# A minibinder against BTG

The target is BTG from Parelaphostrongylus tenuis.

Target sequence: MYTELKELVNFLALYLLGIVPRRPASLFICQLANHLVHRFRGCQWDINNPKKDEQRRIVRLKVSGFTDQLITLAATEIGLSAEEILECLPDNIFLYINPGEVYYRAGEGSPPVPIWTGKAGVDPDLT

Starting binder: SKLEKEIAELFAELIEAAENAKNMSKGVKKMAIETAKDWMESEEVSKEEVIAFLKDLIELVKRN

All structures and changes in binding described here are predictions from a computational model, not measurements.

## The binder's second helix and flanking loops

The first variant changes binder methionine 24 to tyrosine, glutamate 34 to phenylalanine, aspartate 38 to glycine and arginine 63 to histidine. Predicted affinity falls sharply, and no reliable complex emerges. In the starting binder, which remains the parent, Met24 rests against the target's Asn34, while Glu34 hydrogen-bonds to target Tyr2 and pairs with Lys6. Phenylalanine can make neither polar link, but the blame cannot be assigned to one change.

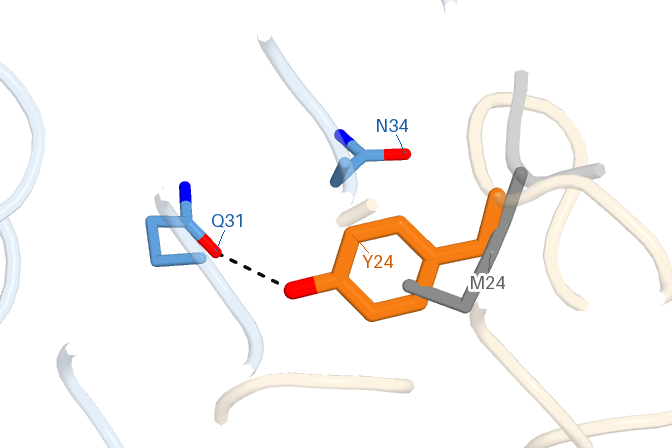
Methionine 24 to tyrosine near target Gln31 and Asn34, with the old side chain gray, the new one orange and target residues blue. Here and below, any dashes link polar atoms that lie close in one sampled model; the text goes by what most predictions agree on, which may be fewer bonds.

Asparagine 23 to glutamate, glutamate 34 to lysine and arginine 63 to glutamine together make the modelled interaction much weaker, leaving the binder's placement uncertain. Asn23 bonds to the target's His38 through the backbone, and Arg63 only grazes the target. Lysine at 34 would face the like charge of target Lys6, one possible cause.

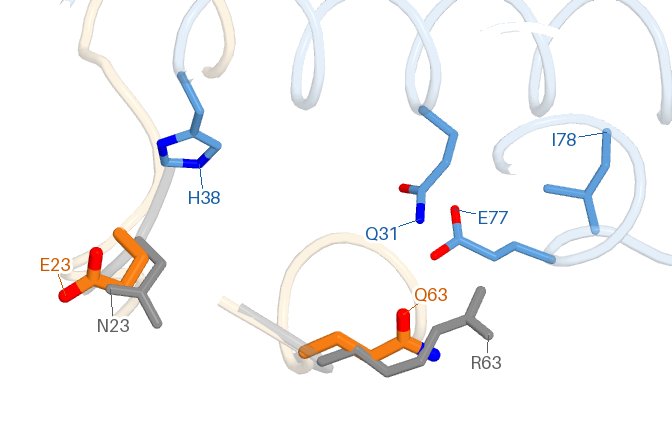
Asparagine 23 to glutamate and arginine 63 to glutamine, with target Gln31, His38, Glu77 and Ile78.

With tryptophan 39 to tyrosine alone, computed binding goes down steeply and no dependable arrangement is found. The parent's indole lies against target Arg22, Arg23 and Ser26 and hydrogen-bonds to the serine. Tyrosine is also aromatic, but probably cannot reproduce both the broad surface and the position of the bond donor.

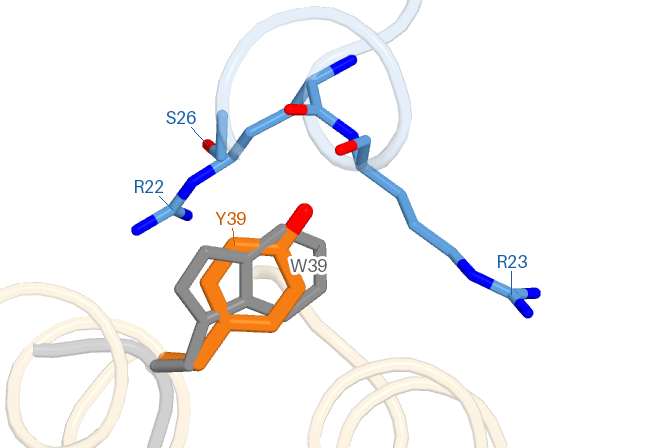
Tryptophan 39 to tyrosine, with target Arg22, Arg23 and Ser26.

Changing lysine 26 to histidine is predicted to weaken binding. Either side chain merely brushes the target's Asp125, so the contacts do not explain the loss, although a positive charge may be useful near that acid.

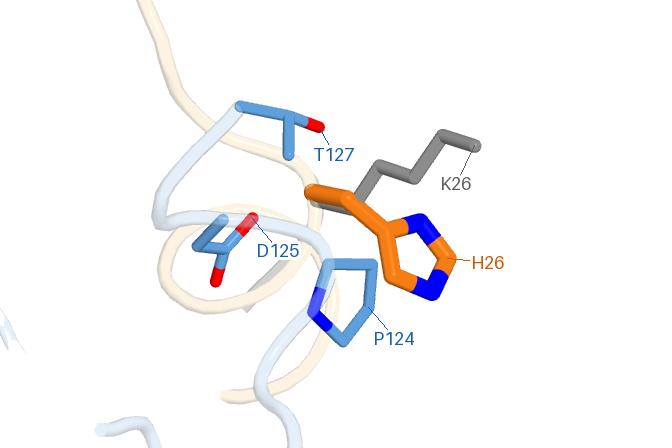
Lysine 26 to histidine, with target Pro124, Asp125 and Thr127.

For valine 45 to proline, predicted affinity rises, and this variant becomes the parent. Both residues make only glancing contact with target Arg22. Proline restricts the backbone and may steady the loop between the binder's second and third helices, but no new contact at this position accounts for the gain.

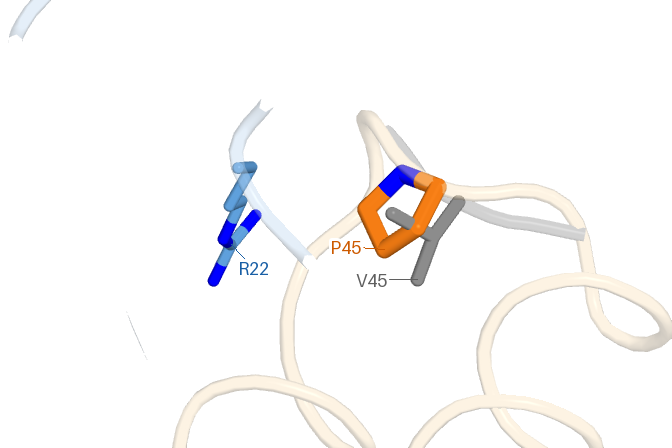
Valine 45 to proline, with target Arg22.

## The two ends of the target chain

Lysine 26 to isoleucine, methionine 31 to glutamate and alanine 52 to isoleucine come next. Predicted binding is far weaker, with no trustworthy complex. In the current parent, Lys26 touches target Pro124 and bonds to the backbone of Thr127, while Met31 lies among target Tyr2, Leu5, Lys6, Val9 and Ala33. Burying a carboxylate in that largely nonpolar pocket is likely to be costly, though the other changes may contribute.

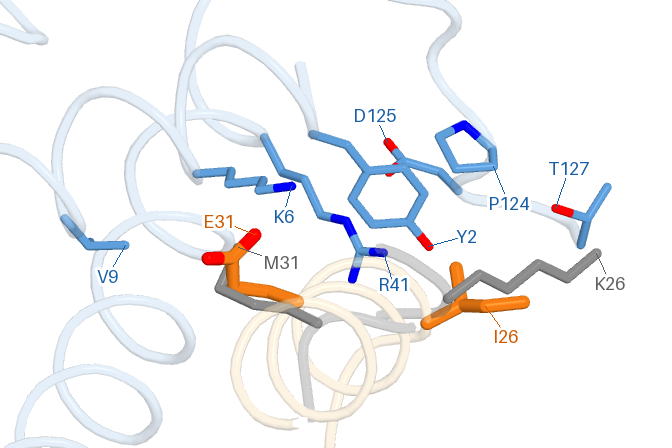
Methionine 31 to glutamate and lysine 26 to isoleucine, with target residues including Tyr2, Val9, Pro124 and Thr127.

When methionine 31 to histidine is made alone, the modelled interaction gets much weaker and the binder finds no convincing position. Methionine can bend to follow the target pocket around Leu5 and Val9. A rigid, more polar ring apparently fits poorly with the surrounding binder residues as they stand in this parent.

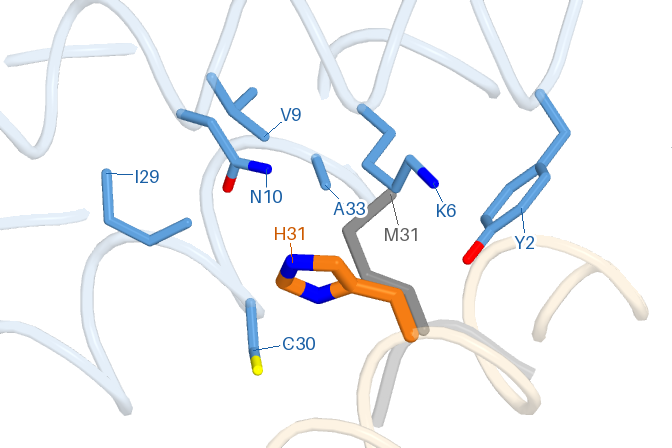
Methionine 31 to histidine, with target residues including Tyr2, Lys6, Val9 and Ala33.

A variant combining glycine 27 to alanine, serine 42 to glutamate and asparagine 64 to arginine sends computed binding far down. The parent hydrogen-bonds at these sites to target Asp125 (through the backbone), Arg22 and Asn34, respectively. The variant's complex is too uncertain to show which bonds survive.

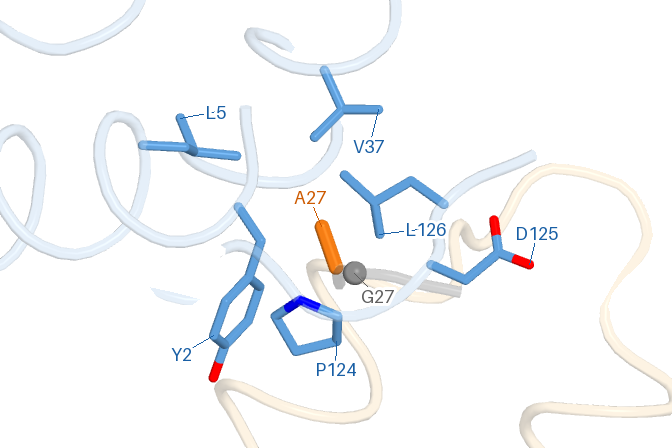
Glycine 27 to alanine, with target residues including Tyr2, Val37, Pro124 and Asp125.

Serine 25 to alanine, serine 42 to alanine and alanine 52 to glutamine are predicted to weaken binding greatly, again without a reliable structure. Binder Ser25 bonds to target Asp125 and Ser42 to target Arg22, whereas Ala52 hardly reaches Arg23. Losing hydroxyl groups at both ends of the second helix may loosen its hold.

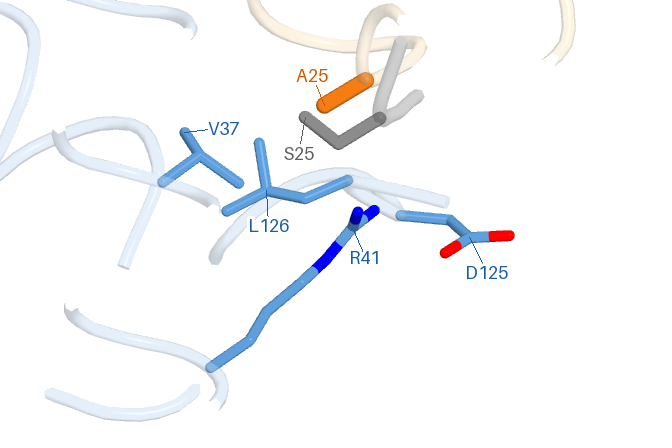
Serine 25 to alanine, with target Val37, Arg41, Asp125 and Leu126.

## Along the binder's second and third helices

With alanine 32 to isoleucine, glutamate 34 to tyrosine, glutamate 44 to phenylalanine and leucine 60 to isoleucine, predicted affinity falls a long way, and no clear binding mode remains. The aromatic replacements remove the parent's salt bridges to target Lys6 and Arg22. Branching close to the backbone could also disturb position 60, where leucine meets target Leu27 and Gln31.

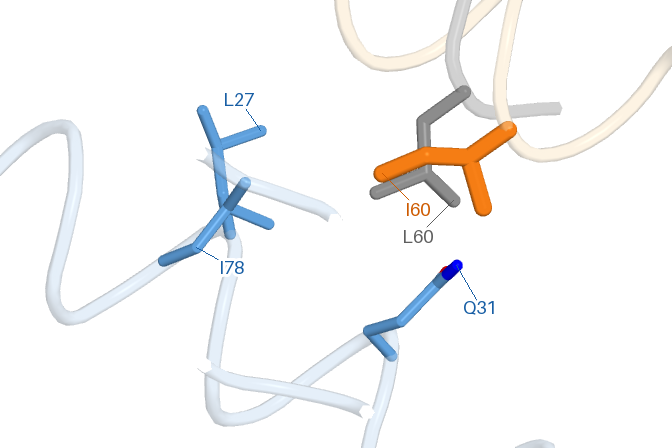
Leucine 60 to isoleucine, with target Leu27, Gln31 and Ile78.

Changing glutamate 34 to arginine, glutamate 44 to aspartate and leucine 57 to glutamate makes predicted binding much weaker. Arg34 loses the links to target Tyr2 and Lys6, and the shorter Asp44 no longer holds target Arg22. Glu57 still lies against target Leu27, but now presents a charge to a hydrocarbon side chain. Added contact between binder Leu60 and target Ile78 evidently does not compensate.

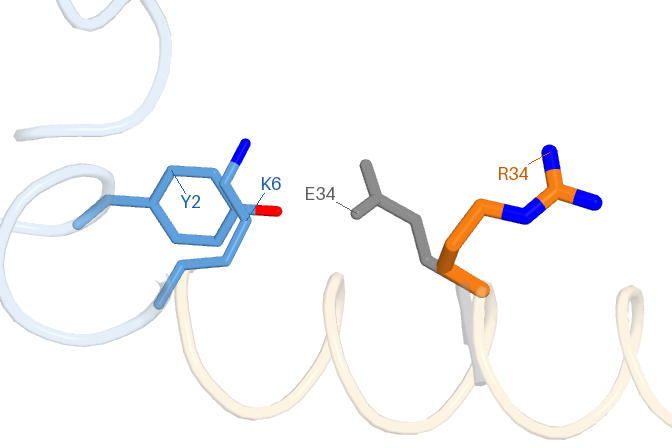
Glutamate 34 to arginine, with target Tyr2 and Lys6.

The next variant carries glycine 27 to isoleucine, aspartate 38 to asparagine and proline 45 to threonine. The modelled interaction gets stronger, and all three changes pass into the new parent. In place of glycine's backbone bond to target Asp125, Ile27 nestles against Met1, Tyr2 and Pro124, spanning both ends of the target chain. Thr45 hydrogen-bonds to target Arg22, while Asn38 stays marginal. The new packing and bond plausibly share the credit. Binder Glu34 loses its bonds to target Tyr2 and Lys6, and Ser42 its bond to Arg22, so these links are dispensable here.

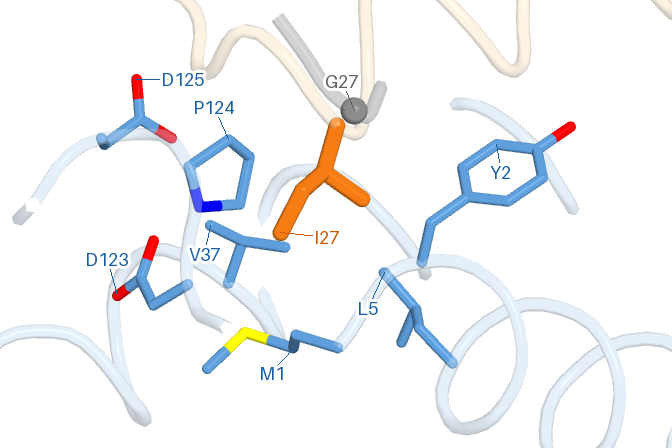
Glycine 27 to isoleucine, with target residues including Met1, Tyr2, Val37 and Pro124.

Glutamate 34 to arginine, asparagine 38 to glutamine, serine 42 to aspartate and aspartate 56 to glutamate bring computed binding down heavily. Locally the chemistry looks attractive: Arg34 bonds to target Tyr2, Asp42 pairs with target Arg22, and Glu56 keeps the salt bridge to target Arg23. Binder Lys26, however, lets go of target Pro124 and Asp125. That loss may matter, but the contacts do not fully explain so large a drop.

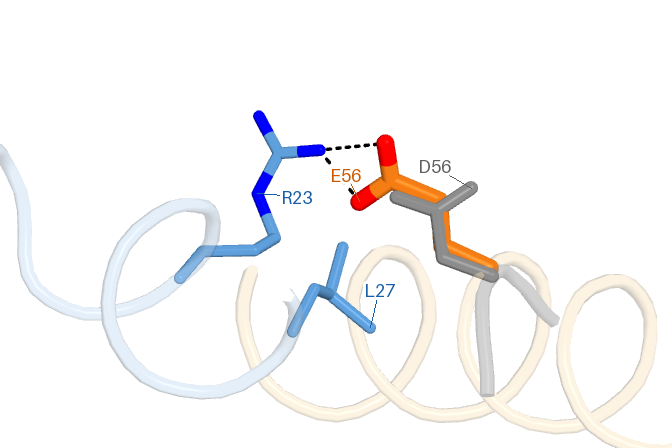
Aspartate 56 to glutamate, with target Arg23 and Leu27.

Isoleucine 27 to alanine, lysine 30 to methionine, glutamate 34 to leucine and aspartate 56 to glycine leave predicted affinity far lower and the complex poorly defined. Alanine offers little of isoleucine's surface to target Met1, Tyr2 and Pro124. Glycine removes the salt bridge to target Arg23 and may destabilize the binder's third helix. Either could contribute.

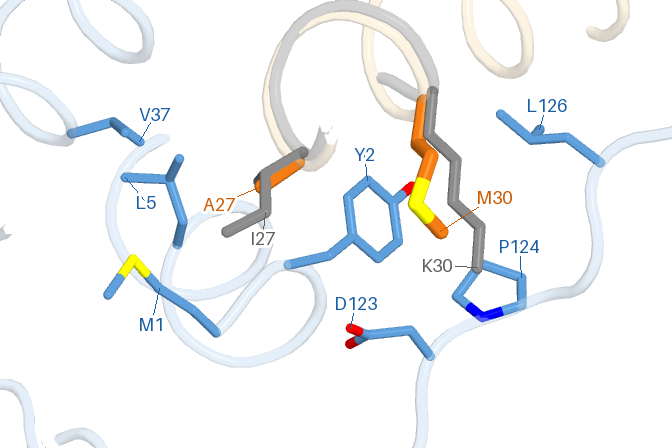
Isoleucine 27 to alanine and lysine 30 to methionine, with target residues including Met1, Tyr2 and Pro124.

## The surface around the target's Cys30

Combining methionine 31 to histidine, glutamate 41 to methionine and asparagine 64 to glutamine is predicted to weaken binding. His31 touches target Tyr2 and Cys30 but gives up methionine's contacts with Leu5, Lys6, Val9 and Ala33, and binder Ile27 slips off target Pro124. Gln64 bonds to target Gln31 as well as Asn34, and position 41 stays off the interface. The ring seems incompletely seated.

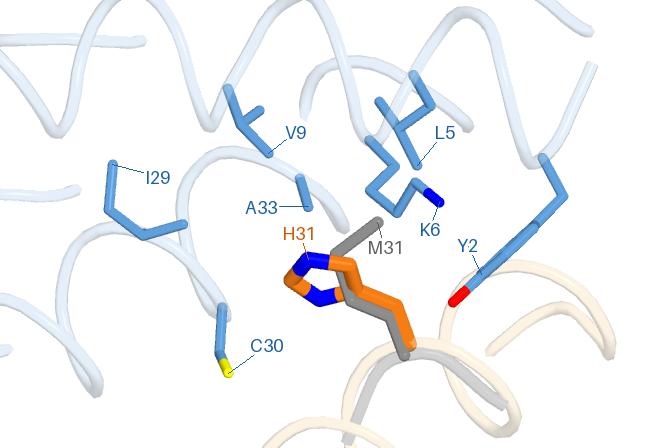
Methionine 31 to histidine, with target residues including Tyr2, Val9, Cys30 and Ala33.

With lysine 5 to glutamate, valine 28 to glycine, methionine 31 to histidine and asparagine 64 to glutamine, computed binding goes up, and this variant becomes the parent. His31 now reaches target Val9 and Ala33 along with Tyr2 and Cys30. Gly28 surrenders valine's packing against target Asn34 and Val37, but binder Ile27 takes up Val37, while Thr35 and Leu57 meet target Cys30. Gln64 bonds to target Gln31, and Glu5 makes no lasting contact. Removing the valine may let the helix settle so that histidine fits, although no variant tests that change alone.

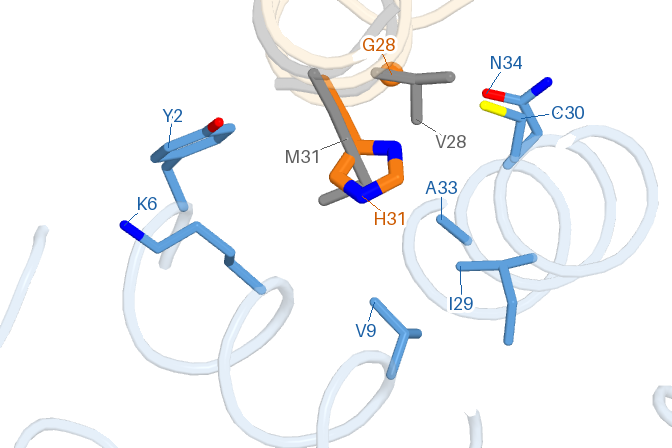
Methionine 31 to histidine and valine 28 to glycine, with target residues including Val9, Cys30, Ala33 and Asn34.

Histidine 31 to methionine, threonine 45 to valine and alanine 52 to glutamate leave predicted affinity essentially unchanged, and the parent is kept. Met31 regains target Leu5 and Lys6 but leaves Cys30. Val45 replaces the hydrogen bond to target Arg22 with packing, and binder Glu44 pairs with that arginine. Glu52 and Phe53 both ease away from target Arg23. These exchanges appear to balance, suggesting that histidine itself is not essential.

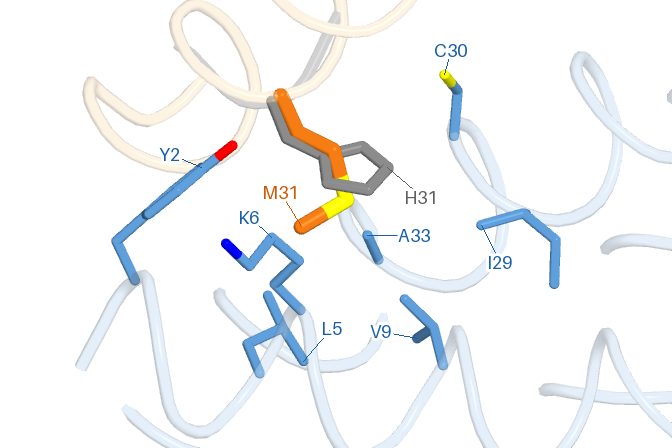
Histidine 31 to methionine, with target residues including Leu5, Lys6, Val9 and Cys30.

After isoleucine 27 to methionine, phenylalanine 53 to isoleucine and aspartate 56 to proline, the modelled interaction is far weaker and has no dependable geometry. Methionine may fit the Ile27 site differently, and isoleucine lacks the flat ring that covers target Arg23, Ser26 and Leu27. Proline both removes the salt bridge to target Arg23 and is likely to distort the third helix.

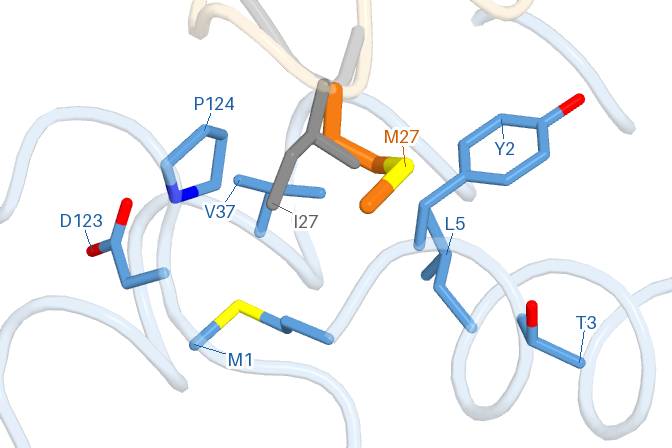
Isoleucine 27 to methionine, laid onto the parent's pose, with target residues including Met1, Tyr2, Val37 and Pro124.

Isoleucine 27 to glycine, histidine 31 to methionine, threonine 45 to valine and glutamine 64 to asparagine make predicted affinity fall sharply. Gly27 loses target Met1 and Pro124 and only skims Tyr2 and Val37, although binder Ser25 gains contacts with target Asn34 and Val37. Asn64 keeps the bond to target Gln31. Because Met31 and Val45 are tolerated in an earlier variant, the missing isoleucine is the likeliest cause.

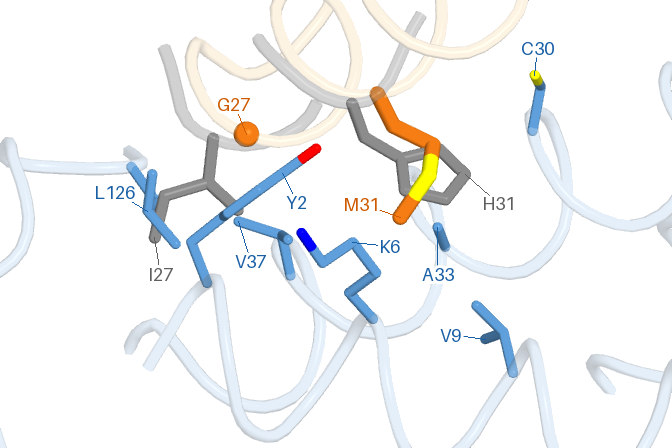
Histidine 31 to methionine and isoleucine 27 to glycine, with target residues including Tyr2, Cys30, Ala33 and Val37.

## The assembled interface

The best design overall differs from the start by Glu5, Ile27, Gly28, His31, Asn38, Thr45 and Gln64. Its predicted binding is much stronger than the starting binder's, and its interface is modelled with confidence.

Final binder: SKLEEEIAELFAELIEAAENAKNMSKIGKKHAIETAKNWMESEETSKEEVIAFLKDLIELVKRQ

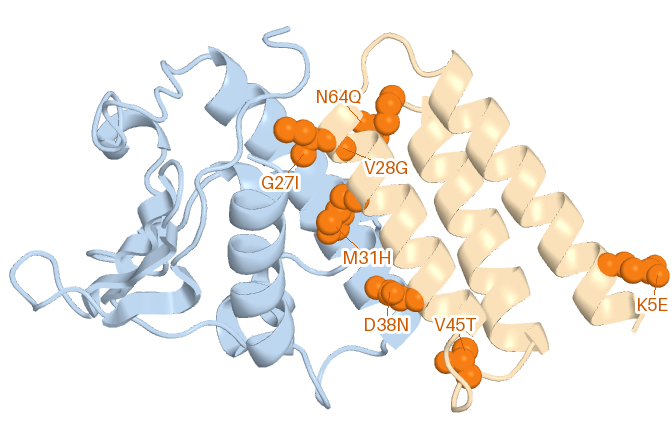
The final complex, with the target pale blue, the binder pale orange and side chains that differ from the start as orange spheres.

The predictions favor a binder that covers two patches of BTG. At the first, isoleucine at binder position 27 joins target Met1, Tyr2, Val37 and Pro124, with Lys26 beside target Asp125. Position 31 needs a sizeable uncharged side chain against target Tyr2, Val9 and Ala33. Methionine serves, while histidine is favored only in the company of Gly28 and the changes made with it.

At the second patch, the predictions favor binder Trp39 over target Arg22, Arg23 and Ser26, with Phe53, Leu57 and Leu60 around target Leu27. Binder Asp56 supplies an acid for Arg23, and Thr45 and Gln64 add peripheral hydrogen bonds that appear more replaceable.

The clearest changes to avoid are tyrosine at 39 and histidine at 26, each predicted to weaken binding on its own. Combined changes also argue against shrinking Ile27, putting acids at 31 or 57, placing glycine or proline at 56, and replacing Glu34, even though its bonds to the target do not persist. Extra polar contacts are no guarantee of stronger computed binding when packing is lost elsewhere.